# Antibody Fv variants against a Bacteroidales DUF3037 protein

A tryptophan on a helix is the landmark of this site on the target, a DUF3037 domain-containing protein from Bacteroidales. The site also includes valine, isoleucine and proline side chains and several charged residues. All structures and outcomes here are computed rather than measured, with each edit judged by comparing the scores of predicted interfaces.

Target sequence: MQGKHLYEYAVIRLVPKVEREEFFNVGVILFSKKANFIKSVCLVNEEKLKLYVSEVDRELVFAHLDVFNKICSGSKDGGPIAQLDVPERFRWLTAVRSSCIQTSRPHAGFSDDLDRTLERLFKELVL

Starting Fv: VH: QVQLVQSGAEVKKPGASVKVSCKASGYTFTNYLMHWVRQAPGQGLEWMGYIRLGNGNTKYNEKFRGKATMTSDTSASTAYMELSSLRSDDTAVYYCARNIGYGISMGYWGQGTTVTVSS VL: DIVMTQSPSTLSASVGDRVTITCKASQDIILYRAWYQQKPGKAPKLLISDGTSLQSGVPSRFSGSGSGTEFTLTISSLQPDDFATYFCQQGRIFPLTFGQGTKLEIK

Computed backbone of the complex, before any changes:
């Protein structure tokens, strides 16, 4: 824990139909307040997505993911939420909402290399 | 509990200016956005902009850039909006509104300040 | 700017009715919409943020739905306290914009 950053991560989920409470993992978002760090890594398994084409539109999924990633990165074209501070963007992105893109609750940990931790979590939880 | 108390009604002549205050209590003033919204008589709501209370950074609706100036005084827990070069079509109720914490939605509103511009 | 168009502009209804107010955006908003209630002489009150999240203290008879360009506010069983004007709002693109309002009147 000495020399390490406290971080929070959440799993990014594709939710084809909210009422069924089914989902599969499509990414990870990682945040550290002290490091002023926020970053996401996403990959949608197209073969899994095909199993749900009757419940969710592929274009809608990718439009929502695009906006999610723009807010995460603070992009100029991410709109008003993307202009908020890093902690506010993380809290907004991980808040409970009814959408085809949701997250898990945040989970805490410690890391001496936030980028490598994000890559490890992505491999473990998404791939 | 969150409270926003605005200054009282103002009657002004064309060409004058007015400064509306919005005093906040019940939360840590500097952690939030303060929006300003106007409502002309019998009309809907119109977003004017916001100020981030912690650092004074502003975002204006371009329609009001040059007309409205938003400032804050953290020691007084008060946000201000000044309207310059008033015209009769600036007659409206002006609201301050704080965001809900981690979004841009306006969760807490002042009572409104009526500004009347007449000859 | 994104134009938000509400329908109907005025709605007459009785206590106990199910009512629906529709808001249409001039562009795809995806997410990032809110609903407000305003009574005469009072400030607006936030009912729903981010399309579906009820604010604390808002009765469960209020719900939001929709996606893309079309969104609805539904009151499942109208109560006397619900007679007011309702506004939708988008937060996807600056400037933030509101619908023109829907006045809900007692029949």
């Amino acid at each position: 824990m000495q020399g390490k950053h406290l971080y929070e991560y959440a799993v990014i989920r594709l939710v084809p139909k909210v009422e069924r409470e089914e989902f599969f993992n499509v990414g990870v978002i990682l945040f550290s307040k002290k490091a002023n760090f926020i970053k996401s890594v996403c990959l949608v398994n197209e073969e899994k997505l095909k199993l749900y084409v009757s419940e969710v539109d592929r274009e809608l999924v990718f439009a929502h993911l695009d906006v999610f990633n723009k807010i995460c990165s603070g992009s100029k074209d991410g709109g008003p939420i993307a202009q908020l501070d890093v902690p506010e963007r993380f809290r907004w992105l991980t808040a409970v909402r009814s959408s085809c893109i949701q997250t898990s609750r945040p989970h805490a940990g410690f890391s001496d290399d936030l980028d490598r931790t994000l890559e490890r979590l992505f491999k473990e939880l998404v791939l | 509990q969150v409270q926003l108390v605005q200054s009282g009604a103002e009657v002004k002549k064309p060409g004058a200016s007015v400064k509306v205050s919005c005093k906040a209590s019940g939360y840590t003033f500097t952690n939030y956005l303060m929006h300003w919204v106007r409502q002309a008589p019998g009309q809907g709501l119109e977003w004017m902009g916001y100020i981030r209370l912690g650092n004074g950074n502003t975002k204006y609706n371009e329609k009001f850039r040059g007309k409205a100036t938003m400032t804050s005084d953290t020691s007084a827990s008060t946000a201000y909006m000044e309207l310059s070069s008033l015209r009769s079509d600036d007659t409206a109720v002006y609201y301050c509104a704080r965001n809900i914490g981690y979004g841009i939605s306006m969760g807490y509103w002042g009572q409104g300040t009526t500004v009347t511009v007449s000859s | 700017d994104i134009v938000m168009t509400q329908s109907p502009s005025t709605l007459s209804a009785s206590v106990g009715d199910r009512v629906t107010i529709t808001c249409k955006a001039s562009q795809d908003i995806i997410l990032y919409r809110a609903w407000y209630q305003q009574k005469p002489g009072k400030a607006p009150k936030l009912l729903i943020s981010d399309g579906t999240s009820l604010q604390s203290g808002v009765p469960s008879r209020f719900s939001g739905s929709g996606s893309g360009t079309e969104f609805t506010l539904t009151i499942s069983s109208l109560q006397p306290d619900d007679f007011a004007t309702y506004f939708c709002q988008q937060g996807r693109i600056f400037p933030l914009t509101f619908g023109q309002g829907t006045k809900l009147e007692i029949k």

Numbering is sequential along each chain and follows no antibody scheme. Binder residues are marked heavy or light.

## 1. Light L31V

Light L31V, in CDR-L1, leaves the score about level with the starting design. Leucine rests against target H64, while the shorter valine meets target S99 instead. One small contact seems to substitute for another, and the starting design remains the current lead.

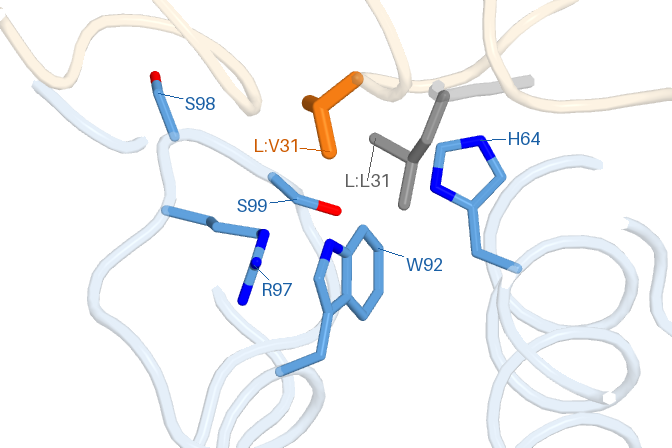
Light L31V near target H64, W92, R97, S98 and S99, with the old side chain gray, the new one orange and the target's residues blue. Here and below, any dashes link polar atoms that lie close in one sampled model; only those that persist from model to model count as bonds in the text.

## 2. Heavy R52I

Heavy R52I, in CDR-H2, makes a far poorer predicted binder and is dropped. Arginine forms salt bridges with target D85 and E88. Isoleucine has neither the charge nor the reach for them, and the mutant cannot be placed reliably on the target, suggesting that this pairing anchors the Fv.

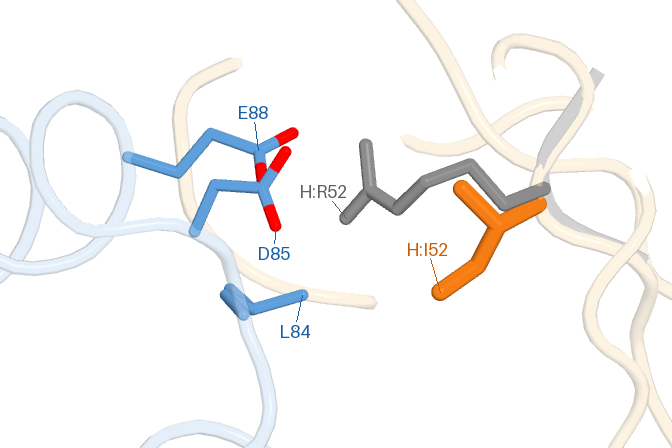
Heavy R52I, overlaid on the earlier design's pose, beside target L84, D85 and E88.

## 3. Light G91Y

Light G91Y, in CDR-L3, is superior by the score and becomes the current lead. Glycine only grazes target P80, whereas tyrosine packs against target I81. The ring probably covers hydrophobic surface that glycine, with no side chain, leaves open.

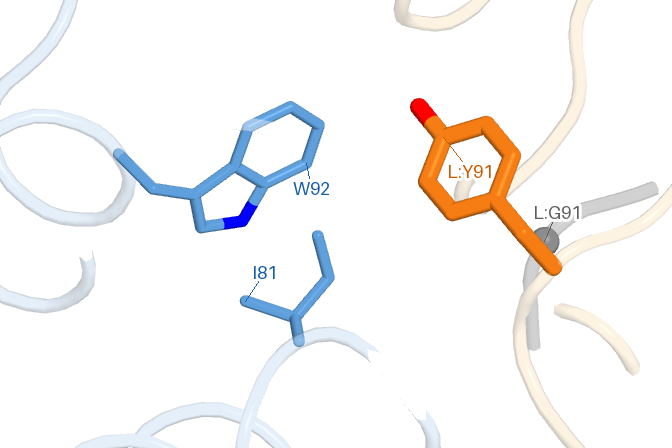
Light G91Y with target I81 and W92.

## 4. Light Y91D

Light Y91D is far inferior to the current lead by the score. Tyrosine's packing against target I81 gives way to a complex with no dependable arrangement. A likely reason is the cost of stripping water from a carboxylate beside nonpolar side chains. Tyrosine stays.

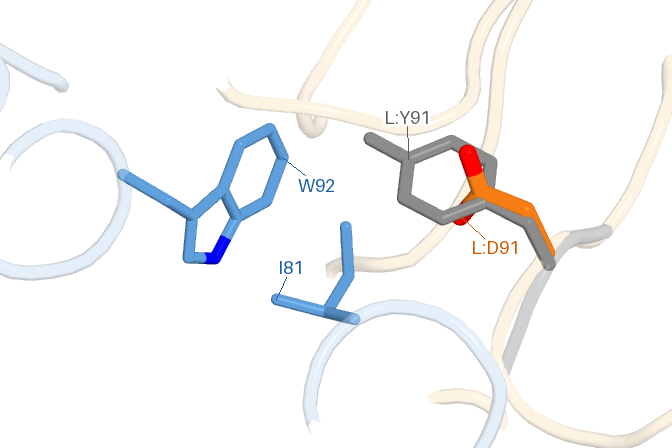
Light Y91D, overlaid on the earlier design's pose, beside target I81 and W92.

## 5. Light Y91N

Light Y91N also gives a far poorer predicted binder and is discarded. The ring that meets target I81 is gone, and the pose is again uncertain. Asparagine is neutral, so charge alone cannot explain both results. Since even glycine supports a defined interface, this spot appears to disfavor small polar side chains.

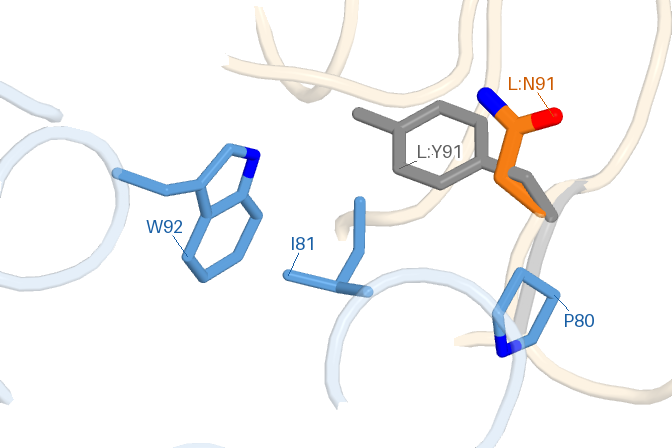
Light Y91N with target P80, I81 and W92.

## 6. Light T52S

With light T52S, in CDR-L2, the score is essentially unchanged. Threonine only brushes target S98, and serine makes no consistent contact. The lost methyl group seems to matter little at this edge of the interface, and the current lead keeps threonine.

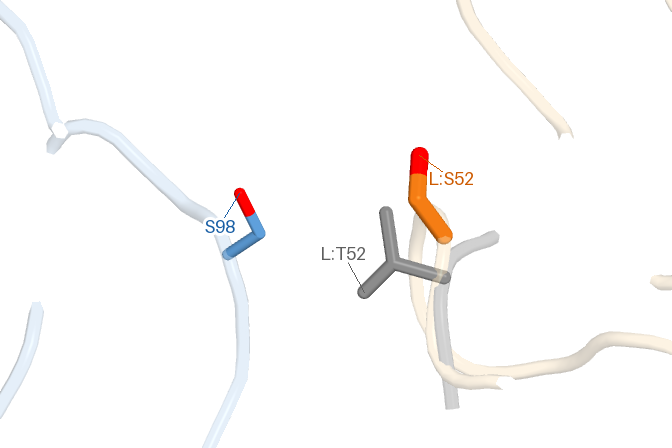
Light T52S beside target S98.

## 7. Heavy Y102V

Heavy Y102V, in CDR-H3, yields a better predicted binder and is carried forward. In the current lead, tyrosine lies against target R91, W92 and A95, while valine keeps only target W92. A compact hydrophobic group may fit more easily beside the indole, although the contacts alone do not explain the gain.

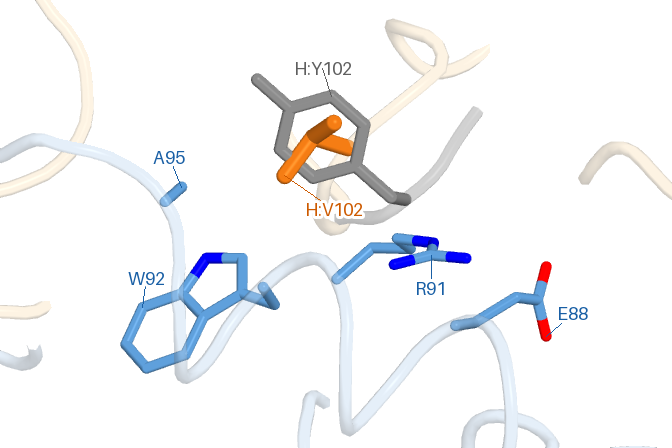
Heavy Y102V with target E88, R91, W92 and A95.

## 8. Light R92I

Light R92I, in CDR-L3, is inferior by the score and is set aside. Arginine packs against target V67 and donates a hydrogen bond to the backbone of target D77. Isoleucine merely skims target V67, G78, G79 and P80. Its side chain cannot form that bond and apparently offers too little packing to compensate.

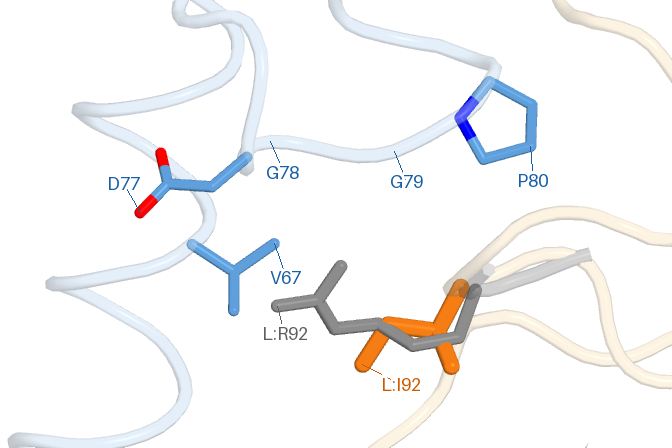
Light R92I with target V67, D77, G78, G79 and P80.

## 9. Light R92S

The light R92S mutant is a poorer predicted binder too. Serine gives up arginine's contacts with target V67 and D77 for a glancing approach to target G79 and P80. Elsewhere, light L31 picks up target S99. Neither a hydrophobic nor a small polar replacement matches arginine, which suggests that reach combined with hydrogen bonding matters. Arginine is retained.

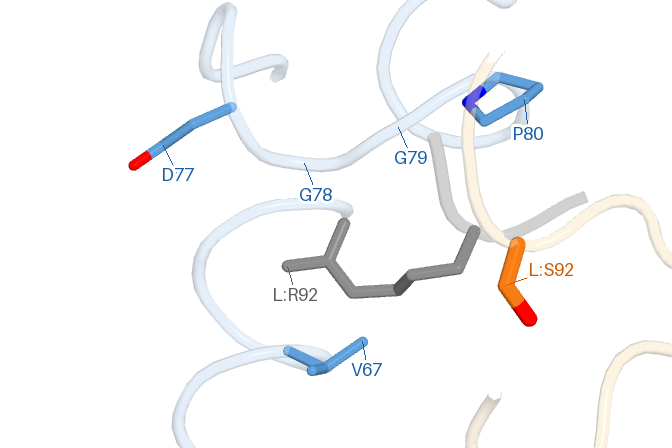
Light R92S with target V67, D77, G78, G79 and P80.

## 10. Heavy G103A

Heavy G103A, in CDR-H3, is far inferior by the score and is not kept. Glycine makes only faint contact with target I81, L84 and W92, yet adding one methyl group leaves the Fv without a convincing placement. There may be no room for a side chain, or the loop may need backbone angles that only glycine adopts easily.

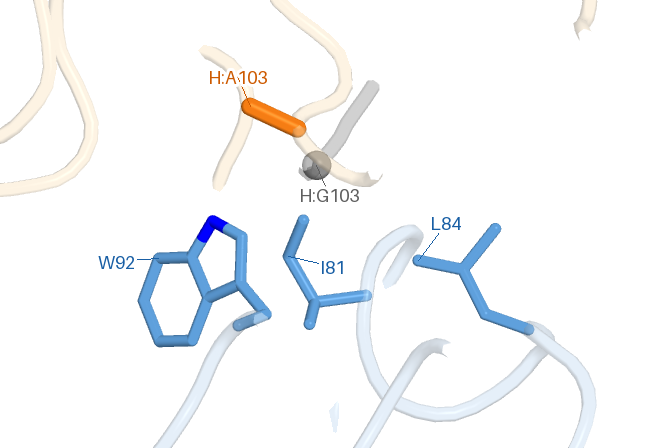
Heavy G103A with target I81, L84 and W92.

## 11. Light I30L

Light I30L, in CDR-L1, produces a better predicted binder, which becomes the current lead. Leucine preserves isoleucine's contacts with target H64 and V67 and adds target A63, although light D50 stops packing against target W92. The two side chains are the same size, so moving the branch farther from the backbone plausibly improves the fit along this helix.

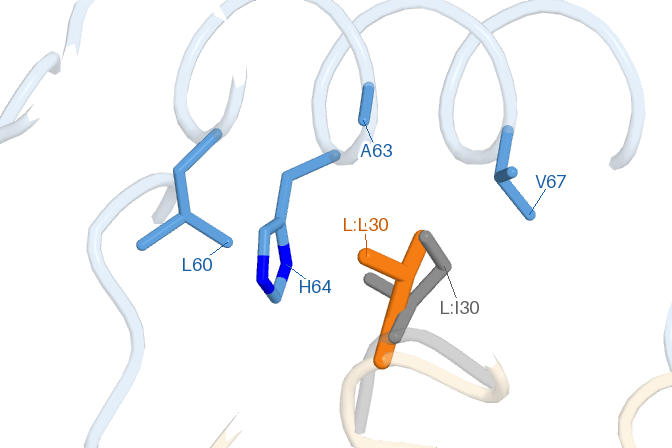
Light I30L with target L60, A63, H64 and V67.

## 12. Heavy G103Y

Heavy G103Y makes a far poorer predicted binder, so glycine stays. Where glycine just reaches target I81, L84 and W92, tyrosine yields no trustworthy pose. An aromatic ring might seem suited to these neighbors, but the result echoes alanine's and points to a limit on space or loop shape.

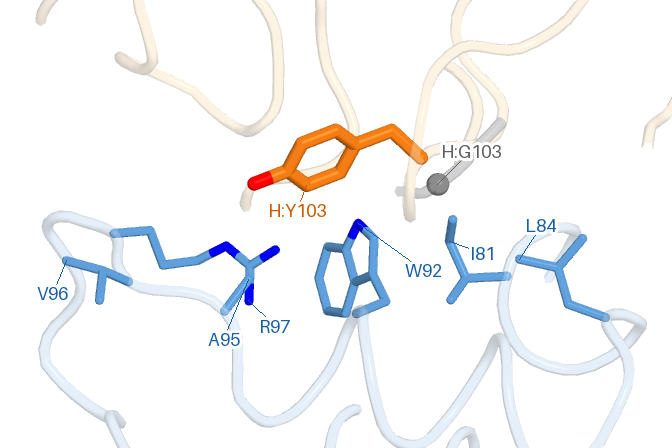
Heavy G103Y, overlaid on the earlier design's pose, among target I81, L84, W92, A95, V96 and R97.

## 13. Light Y32F

Light Y32F, in CDR-L1, is superior by the score and joins the current lead. Phenylalanine retains tyrosine's packing with target V67, I71 and W92 and also reaches target I81. Removing the hydroxyl probably lets the ring settle into this nonpolar patch without burying a polar group.

Other contacts shift as well and may contribute. Light D50 regains both packing and a hydrogen bond with target W92. Meanwhile, packing is lost between light L31 and target H64, light Y91 and target I81, and light R92 and target V67.

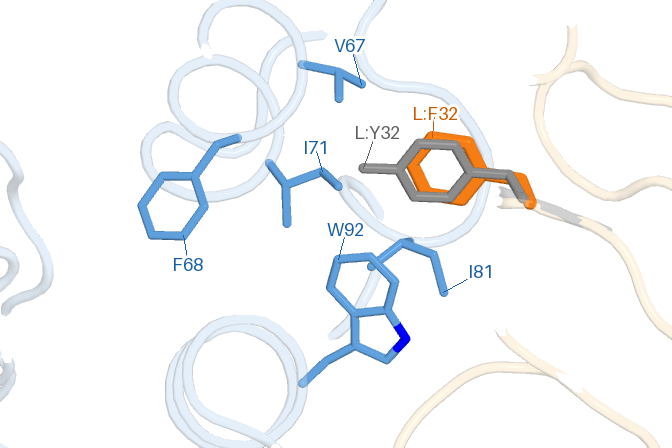
Light Y32F with target V67, F68, I71, I81 and W92.

## 14. Heavy R52I

Heavy R52I, now made on the current lead, is again far inferior by the score and is dropped. Here arginine pairs only with target E88, yet replacing it still leaves the placement unresolved. The edits accumulated elsewhere do not appear to make this salt bridge dispensable.

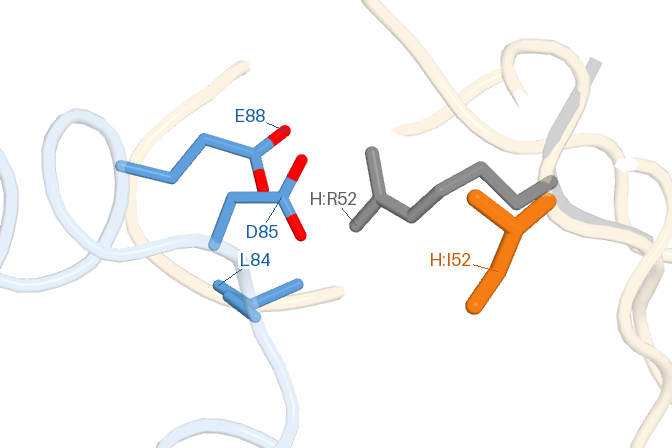
Heavy R52I, superimposed on the earlier design's pose, near target L84, D85 and E88.

## 15. Light L31Y

Light L31Y gives a poorer predicted binder, and leucine is kept. Leucine now rests against target W92, while tyrosine spans target H64, W92 and R97, and light Y91 recovers target I81. However, light L30 loses target A63, and light D50 loses both its hydrogen bond and its packing with target W92. The larger ring seems to gain contacts at its neighbors' expense, which fits the earlier tolerance of the smaller valine.

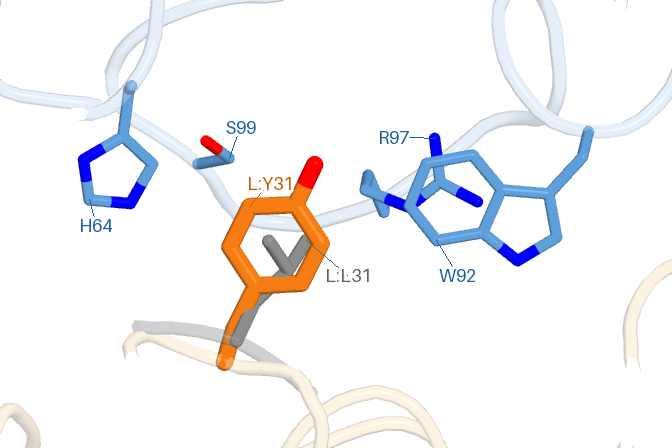
Light L31Y with target H64, W92, R97 and S99.

## 16. Heavy G103R

Heavy G103R is far inferior by the score and is not adopted. Glycine's slight contacts with target I81, L84 and W92 shrink to a graze of target W92, and light D50 no longer packs against that tryptophan. Small, aromatic and charged replacements all fare badly, suggesting that the difficulty lies in having a side chain at all.

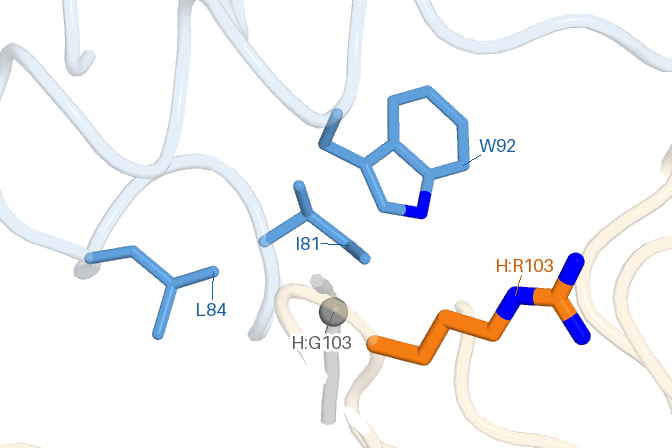
Heavy G103R with target I81, L84 and W92.

## The resulting design

Mutant 13 is the best overall and a far better predicted binder than the start, with a confidently modelled interface. It carries light G91Y, heavy Y102V, light I30L and light Y32F.

Final Fv: VH: QVQLVQSGAEVKKPGASVKVSCKASGYTFTNYLMHWVRQAPGQGLEWMGYIRLGNGNTKYNEKFRGKATMTSDTSASTAYMELSSLRSDDTAVYYCARNIGVGISMGYWGQGTTVTVSS VL: DIVMTQSPSTLSASVGDRVTITCKASQDILLFRAWYQQKPGKAPKLLISDGTSLQSGVPSRFSGSGSGTEFTLTISSLQPDDFATYFCQQYRIFPLTFGQGTKLEIK

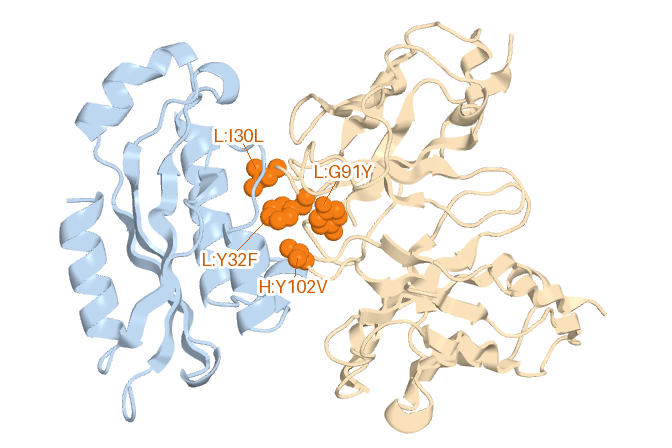
The whole final complex, with the target pale blue, the binder pale orange and the side chains that differ from the start as orange spheres.

## What this target wants from a binder

The predictions favor well-fitted nonpolar side chains across the hydrophobic patch. Phenylalanine at light 32 covers target V67, I71, I81 and W92, leucine at light 30 follows target A63, H64 and V67, and a compact valine at heavy 102 meets target W92. Tyrosine is the preferred residue among those tried at light 91, although its packing against target I81 does not persist in the final model. Heavy I104, light F94 and light L96 gather around target P80, but alternatives there are untested.

Among polar residues, the predictions favor arginine at heavy 52, opposite target E88, and at light 92, where it reaches the target backbone in an earlier lead. Light D50, also never varied, hydrogen-bonds to target W92 and forms a salt bridge with target R97.

They argue against replacing glycine at heavy 103, removing either arginine, placing small polar residues at light 91 or putting a bulky ring at light 31. A side chain that touches more of this target does not necessarily make a better predicted binder, so each edit is best judged together with its effects on neighboring contacts.